The target was a bacterial protein, the Type I restriction enzyme HindI endonuclease subunit-like C-terminal domain-containing protein.

Target sequence: MVKQNPIRLEFYEKYKTIIAEYNAGKDIQAVQKAFDDLCDLMEDDLTPEQERSLREGLDEETLAIYDILKKPSLSAEEEKEVKKVAIETLARLKEEKLKIERWQESTQLKSQVKVMIKNSLYWLPTNAYINDELSNMSLLVYQHVYANYQGAGNSTYGSF

Starting minibinder sequence: LSELFKKMSPKERIEFLTDLKQDLLSMLASAKSSGEYSKEELSEMIAQAKEFFREIVEEAKAN

The two are predicted to dock like this:
């Protein structure tokens, strides 16, 4: 898959920075400014991907994991829980494994990534997911991570 | 709504406003991506959301 053009990368970095400021929760005025700025961006011609990212409240790479995990029958509360699992799974993988050079070439590191994914998915809402589903989803998430995260902090979605 | 904010800590108010922000943005993005609204209709919806959110922020600041 060919990387996105530089204009989309600039939008993504700008959006990520805005979200980080407001997730820190430092100032009510900062929340207002972030809302106004995001609304102004929406008045521009956003791509369907940018619109979907705003609609779900997830950046593109996290949205890819959320899409693997989501089910059509989830409640609004269960959807929030699944989004949290997607965010935390990816963040933990990046922090602990995906920065390692050539992790894809190590049987031990690949196994550790698989185990981290499987363990992280245990936090999915238990009323909505059964063990067979979790096993299949763990495999799909692993296949996604293997295809898109090359090691040393390089990915299809940019460097980290 | 003012009475609700009086019961919240500053952190809780920021968390509430952050959640509301995301819900409003999600609604607007869905409306835009649906293709059901003209550019003028979407612009008006965005303007109304901005005014609504501004009013809620002012209430959170006032308490």

All structures and outcomes here were computational predictions, with no assay behind them.

The first candidate set L25Y against the starting sequence, and the predicted binding advantage stayed with the start. Leu25, in the binder's second helix, had rested against target Phe35 and Leu38. With tyrosine there, the binder could not be placed reliably. This hydrophobic patch probably had trouble accommodating a larger ring with a polar tip, and the start remained the parent sequence.

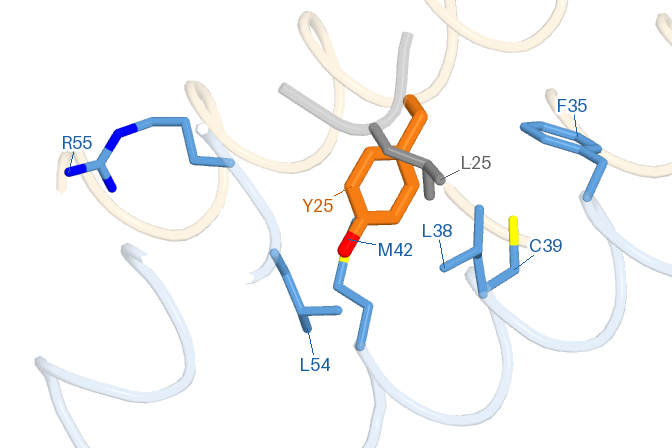
L25Y near target Phe35, Leu38 and Met42, with the old side chain in gray, the new one in orange and target residues in blue. The close-ups each come from a single predicted structure, whose polar contacts are dashed; the text counts only contacts that most of the models share.

For L25R, the computed result was weaker binding than the parent sequence. Leucine's contacts with target Phe35 and Leu38 gave way to an uncertain binding mode. Arginine is flexible, but its charge is costly to bury, and together with tyrosine it suggested a site suited to a compact, nonpolar side chain. Leu25 was kept.

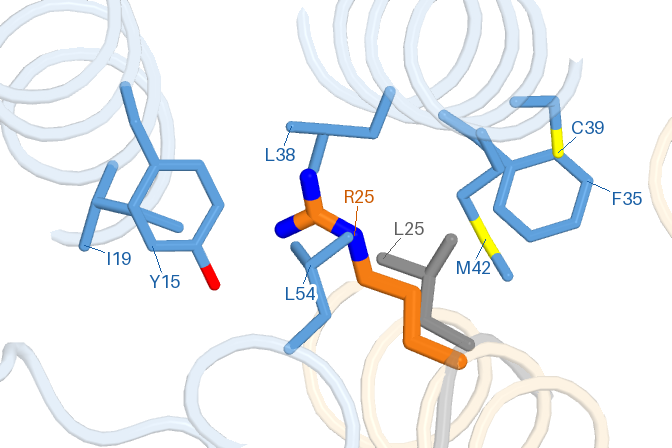
L25R laid onto the parent sequence's pose, beside target Phe35, Leu38 and Met42.

The candidate combining E36K and K61G was flagged with a large rise in predicted affinity. Binder position 36, in a loop, had no steady target contact as either glutamate or lysine. In the third helix, Lys61 had leaned on target Ile28, which glycine hardly reached. Elsewhere, binder Gln22 gained a hydrogen bond to the backbone of target Arg55, binder Ser43 gained one to target Glu43, and binder Lys32 shifted its packing from target Glu51 to Leu46. A small resettling of the binder may have helped, but neither edit could be credited alone. Both entered the parent sequence.

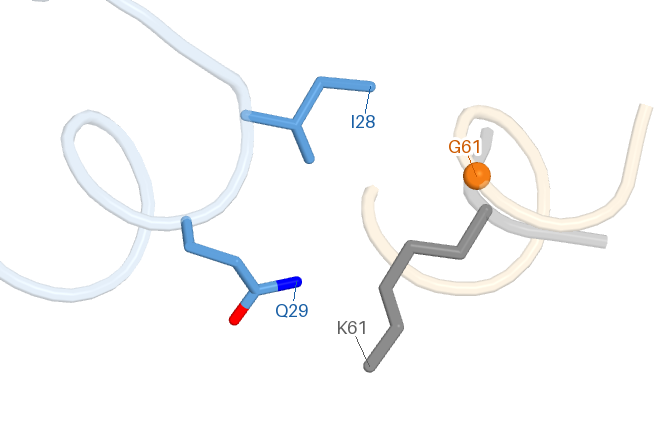
K61G beside target Ile28 and Gln29.

Computed against the parent sequence, I46Y was strongly negative for binding. Ile46, in the binder's third helix, had fitted against target Cys39, Met42 and Glu43, whereas the tyrosine candidate yielded no dependable complex. The long aromatic side chain may have been too bulky for this close meeting of helices. The edit was dropped.

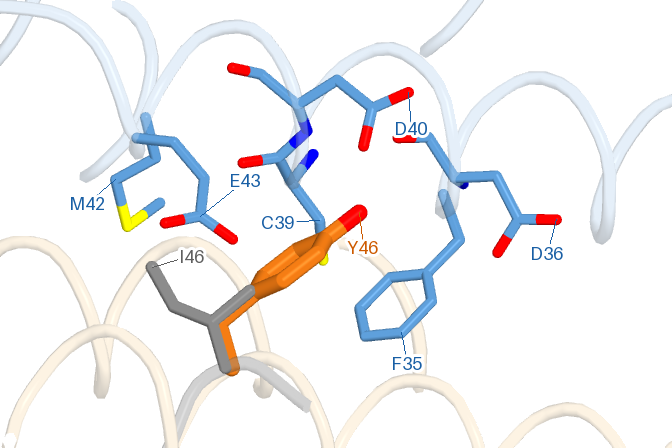
I46Y laid onto the parent sequence's pose, near target Cys39, Met42 and Glu43.

Incorporating S30D was predicted to boost affinity. Ser30, in the binder's second helix, had only grazed target Arg55, while aspartate formed a salt bridge with it. Binder Lys32 also regained its packing against target Glu51. Giving the positively charged arginine an acidic partner was the likely source of the gain, and S30D was carried forward.

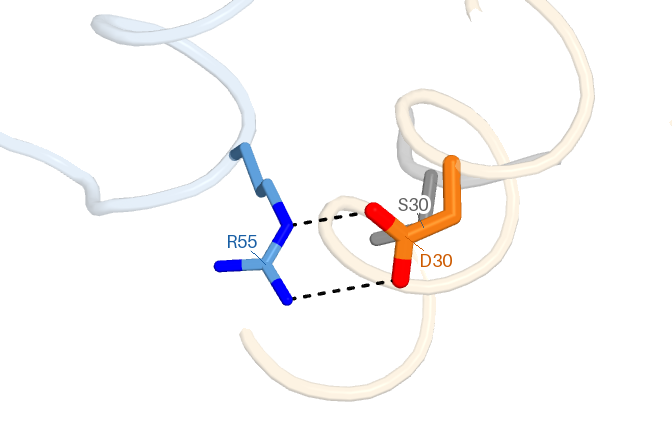
S30D beside target Arg55.

Carrying K21A and R54A, the binder formed a modelled interaction much weaker than that of the parent sequence. Lys21, in the second helix, had lain across target Val31 and Phe35; alanine touched Tyr22 and Phe35 instead. Arg54, in the third helix, had packed against target Gln32, which alanine scarcely reached. Binder Gln22 lost its hydrogen bond to the backbone of target Leu54, binder Thr18 rearranged its contact with target Tyr22, and binder Ile14 picked up target Gly25. Trimming two long side chains probably removed useful packing, though their shares could not be separated. Neither edit was kept.

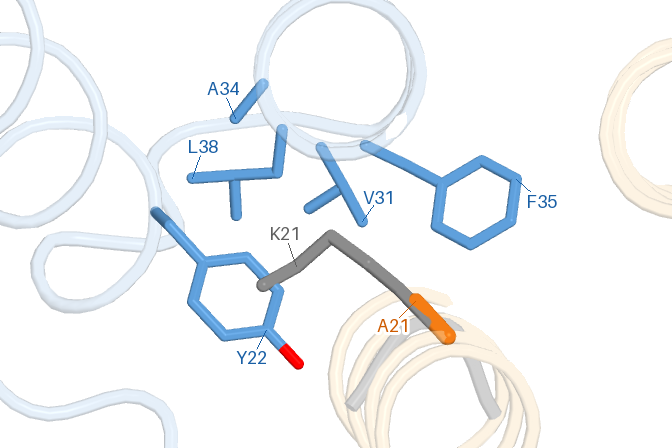
K21A among target Tyr22, Val31 and Phe35.

Between F53H and the parent sequence, the predicted binding advantage went to the candidate. In the binder's third helix, histidine met the same target residues as phenylalanine had: Val31, Gln32 and Phe35. Binder Lys32 lost its contact with target Leu46. A smaller, more polar ring may have suited a site bordered by glutamine, but the contacts did not explain the gain. His53 joined the parent sequence.

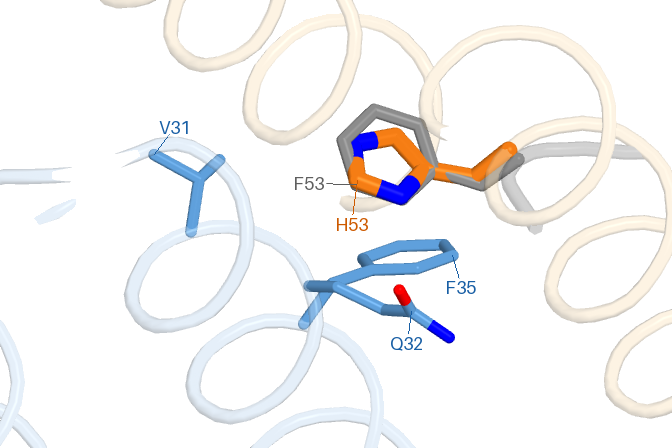
F53H against target Val31, Gln32 and Phe35.

The computation for K21I gave far weaker binding. Isoleucine preserved lysine's contacts with target Val31 and Phe35, and the only loss was between binder Ala29 and target Met42. That small difference did not account for so large a drop. Touching the same residues was apparently not enough to replace Lys21, which stayed.

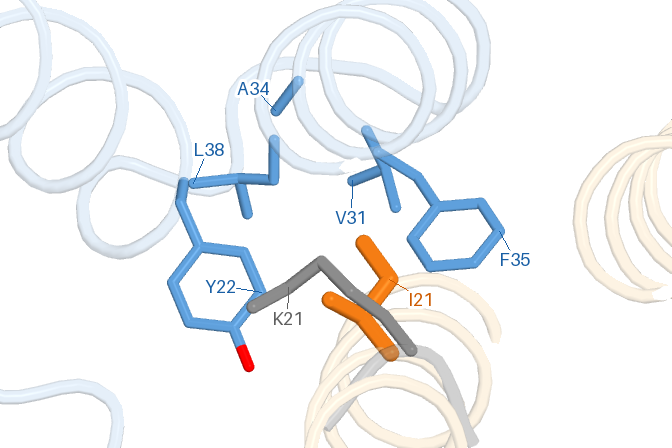
K21I near target Tyr22, Val31 and Phe35.

With K32R and A49S together, predicted affinity registered as roughly flat. In the binder's second helix, arginine kept lysine's hydrogen bonds to the backbone of target Met42 and Asp44. It traded packing against target Met42 for Leu46 and added a salt bridge to the existing contact with Glu51. In the third helix, Ser49 touched target Phe35 just as alanine had. Both replacements seemed able to fill the old roles, although opposing effects could have cancelled. The parent sequence was unchanged.

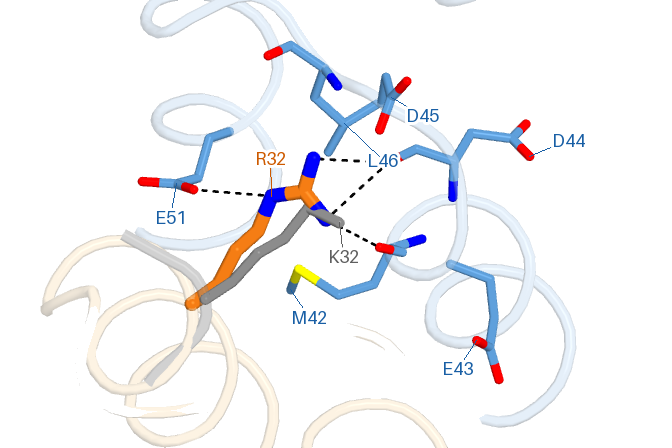
K32R beside target Met42, Asp44, Leu46 and Glu51.

The pair S26D and K50Y, computed against the parent sequence, came out strongly negative for binding. Ser26, in the binder's second helix, had hydrogen-bonded to the backbone of target Arg55. Lys50, in the third, had lain against target Asp36 and Cys39 and formed a salt bridge with Asp40. The candidate had no trustworthy docked arrangement. Aspartate lacks serine's hydroxyl donor and tyrosine lacks lysine's charge, so either edit could have been responsible. Both were discarded.

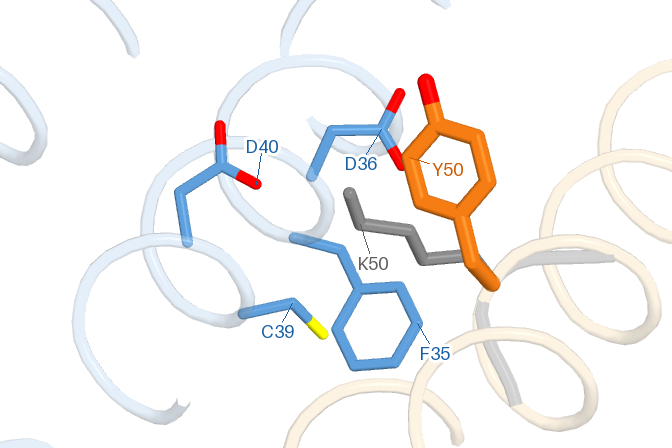
K50Y laid onto the parent sequence's pose, near target Asp36, Cys39 and Asp40.

Introducing Q22K was predicted to reduce affinity sharply. Gln22, in the binder's second helix, had made hydrogen bonds to the backbone of target Leu54 and Arg55. With lysine, the binder's position became uncertain. Backbone groups have little freedom to adjust, so the site probably depended on the reach and geometry of glutamine's neutral amide. The edit was not retained.

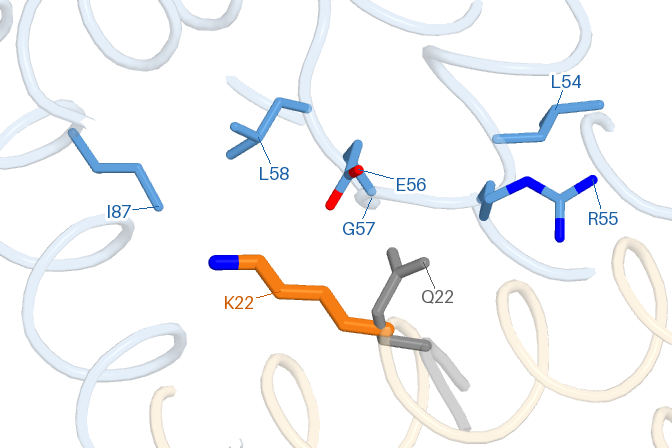
Q22K near target Leu54, Arg55 and Gly57.

With V57T, the binder's modelled interaction about matched that of the parent sequence. Valine and threonine both sat against target Ile28 and Gln32 from the binder's third helix. The two have nearly the same branched shape, which seemed to matter more here than the added hydroxyl. With no clear gain, Val57 remained.

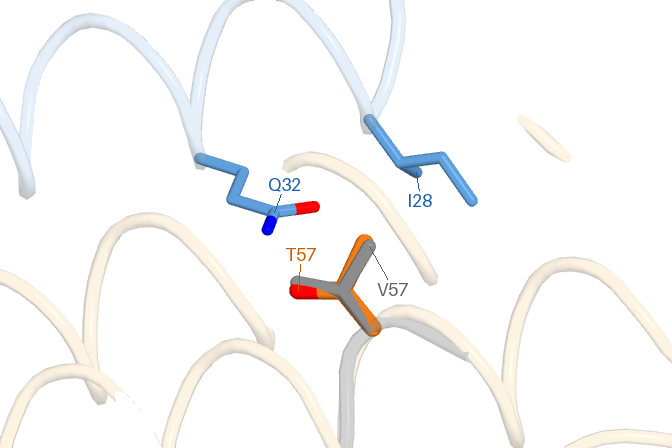
V57T against target Ile28 and Gln32.

Setting Q22W against the parent sequence left the parent with a large predicted binding advantage. Glutamine had bonded to the backbone of target Leu54 and Arg55, while the tryptophan candidate settled into no convincing position. Like lysine, tryptophan can donate a hydrogen bond, but its bulky ring presumably could not reproduce the amide's fit. Gln22 was kept.

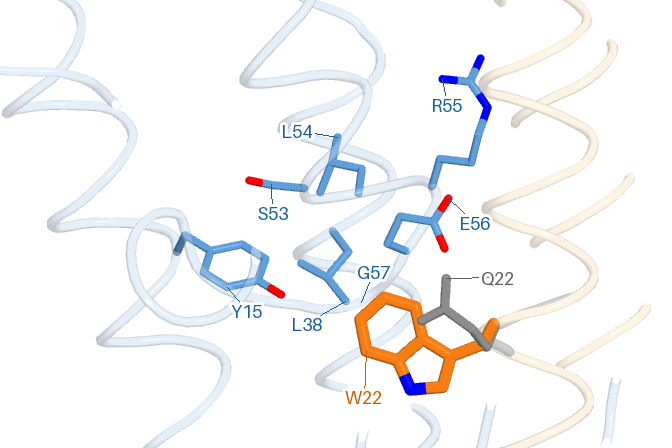
Q22W laid onto the parent sequence's pose, by target Leu54, Arg55 and Gly57.

For Q22D with I46T, computed binding was far weaker. Binder Asp22 made no lasting target contact, giving up glutamine's bonds to the backbone of target Leu54 and Arg55. Binder Thr46 still touched target Cys39 but no longer reached Met42 or Glu43. Also lost were the salt bridge from binder Asp19 to target Lys80 and the hydrogen bonds from binder Ser26 and Ser43 to the target's Arg55 backbone and Glu43, respectively. Both new side chains may have been too short, though neither was tested alone. The pair was dropped.

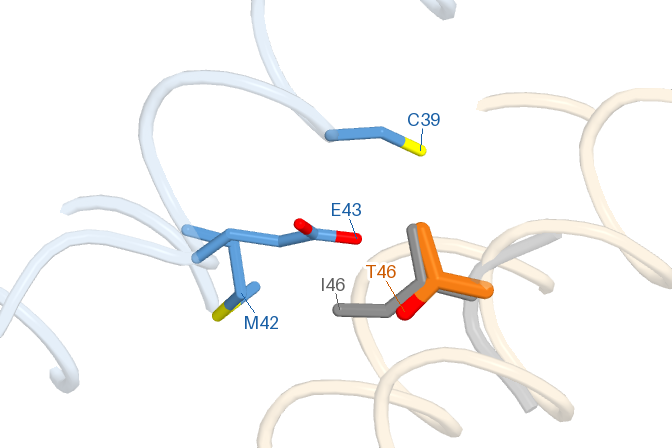
I46T beside target Cys39, Met42 and Glu43.

The candidate with D19E and L25F was flagged with a steep fall in predicted affinity. In the binder's second helix, Asp19 had paired with target Lys80, and Leu25 had nestled against target Phe35 and Leu38. The new complex was too uncertain for its contacts to be read. Since glutamate preserves the charge and other large residues had fared poorly at position 25, phenylalanine was the likelier cause, but this candidate did not isolate it. Neither edit advanced.

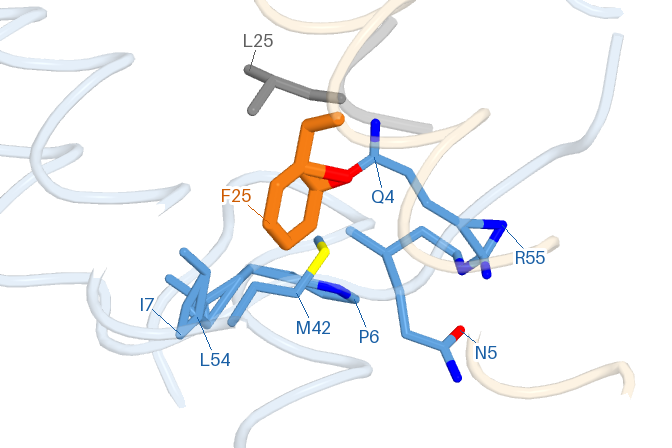
L25F with target Met42, Leu54 and Arg55.

Computed against the parent sequence, L24F was essentially neutral for binding. Leucine and phenylalanine both contacted target Phe35 from the binder's second helix, while binder Ala29 lost its backbone hydrogen bond to target Arg55. Position 24 appeared to have room for a ring without profiting from it, and Leu24 stayed.

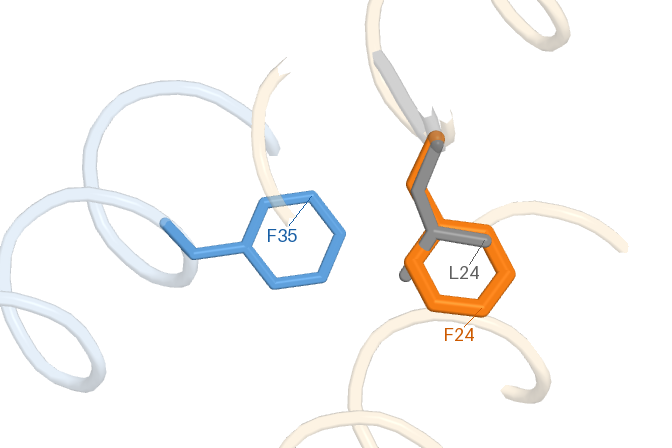
L24F beside target Phe35.

Incorporating S26L cut the predicted affinity severely. Serine's hydrogen bond to the backbone of target Arg55 was replaced by leucine packing against that residue, and binder Ala29 lost contact with target Met42. Nonpolar contact seemed a poor substitute for a small, well-placed hydroxyl, a reading also consistent with the candidate that contained S26D. Ser26 was retained.

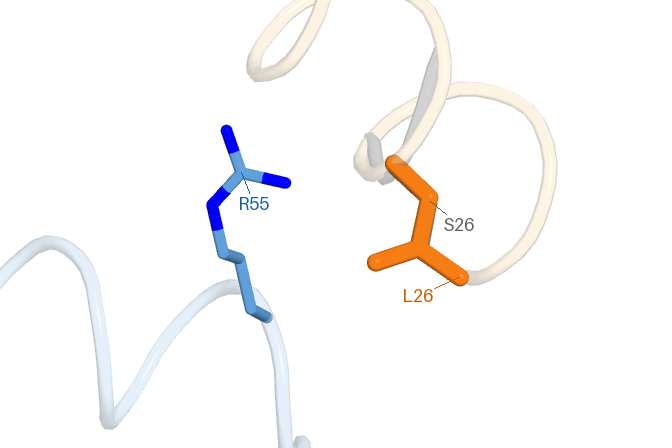
S26L beside target Arg55, with the old binder laid onto the new pose.

Carrying K21L, the binder made a much weaker predicted interaction than the parent sequence did. Leucine kept lysine's contacts with target Val31 and Phe35 and added Tyr22 and Ala34. Binder Thr18 also gained packing against target Tyr22, but binder Gln22 lost its hydrogen bond to the backbone of target Leu54, as it had in the K21A candidate. Every replacement at position 21 had removed both lysine's length and its charged tip, so one of these may have mattered more than extra hydrophobic contact. The edit was rejected.

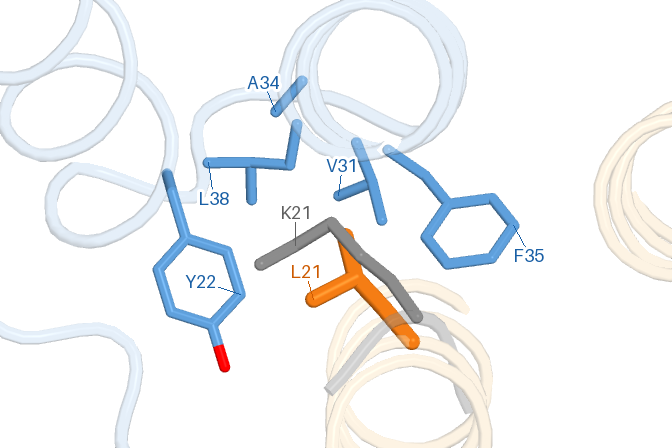
K21L among target Tyr22, Val31, Ala34 and Phe35.

The best design overall carried S30D, E36K, F53H and K61G. It had a confidently modelled interface and was predicted to bind far better than the start.

Final sequence: LSELFKKMSPKERIEFLTDLKQDLLSMLADAKSSGKYSKEELSEMIAQAKEFHREIVEEAGAN

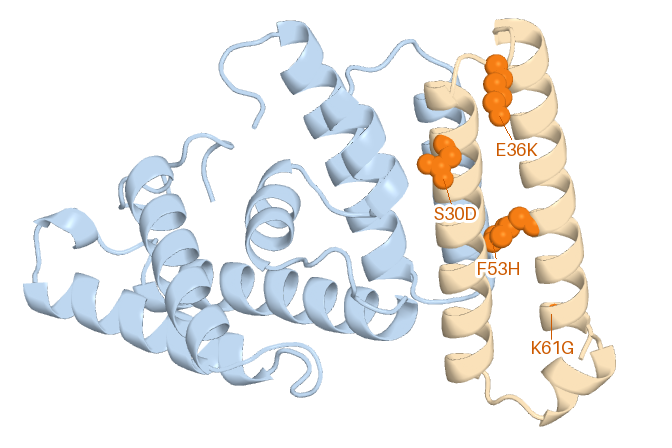
The whole final complex, with the target in pale blue, the binder in pale orange and the side chains that differ from the start as orange spheres.

The predictions favored a binder whose second and third helices covered the target's hydrophobic stripe of Ile28, Val31, Phe35, Leu38, Cys39 and Met42. Medium-sized aliphatic side chains suited binder positions 25 and 46, histidine did better than phenylalanine at 53, and lysine outperformed the nonpolar replacements at 21. Around that core, the predictions favored an amide at binder position 22 and a small hydroxyl at 26 to meet the target backbone at Leu54 and Arg55, along with an acid at 30 to pair with target Arg55. Binder Lys36 and Gly61 were favored as a pair. The salt bridges from binder Asp19 and Lys50 were present in the best design, but their worth was never tested separately.

The edits to avoid, by these predictions, were aromatic or positively charged residues at binder position 25, a bulky ring at 46, and any trade of Lys21, Gln22 or Ser26 for hydrophobic bulk. Charged replacements for Gln22 also fared poorly. L24F, V57T and the combination of K32R with A49S were tolerated, but brought no predicted gain.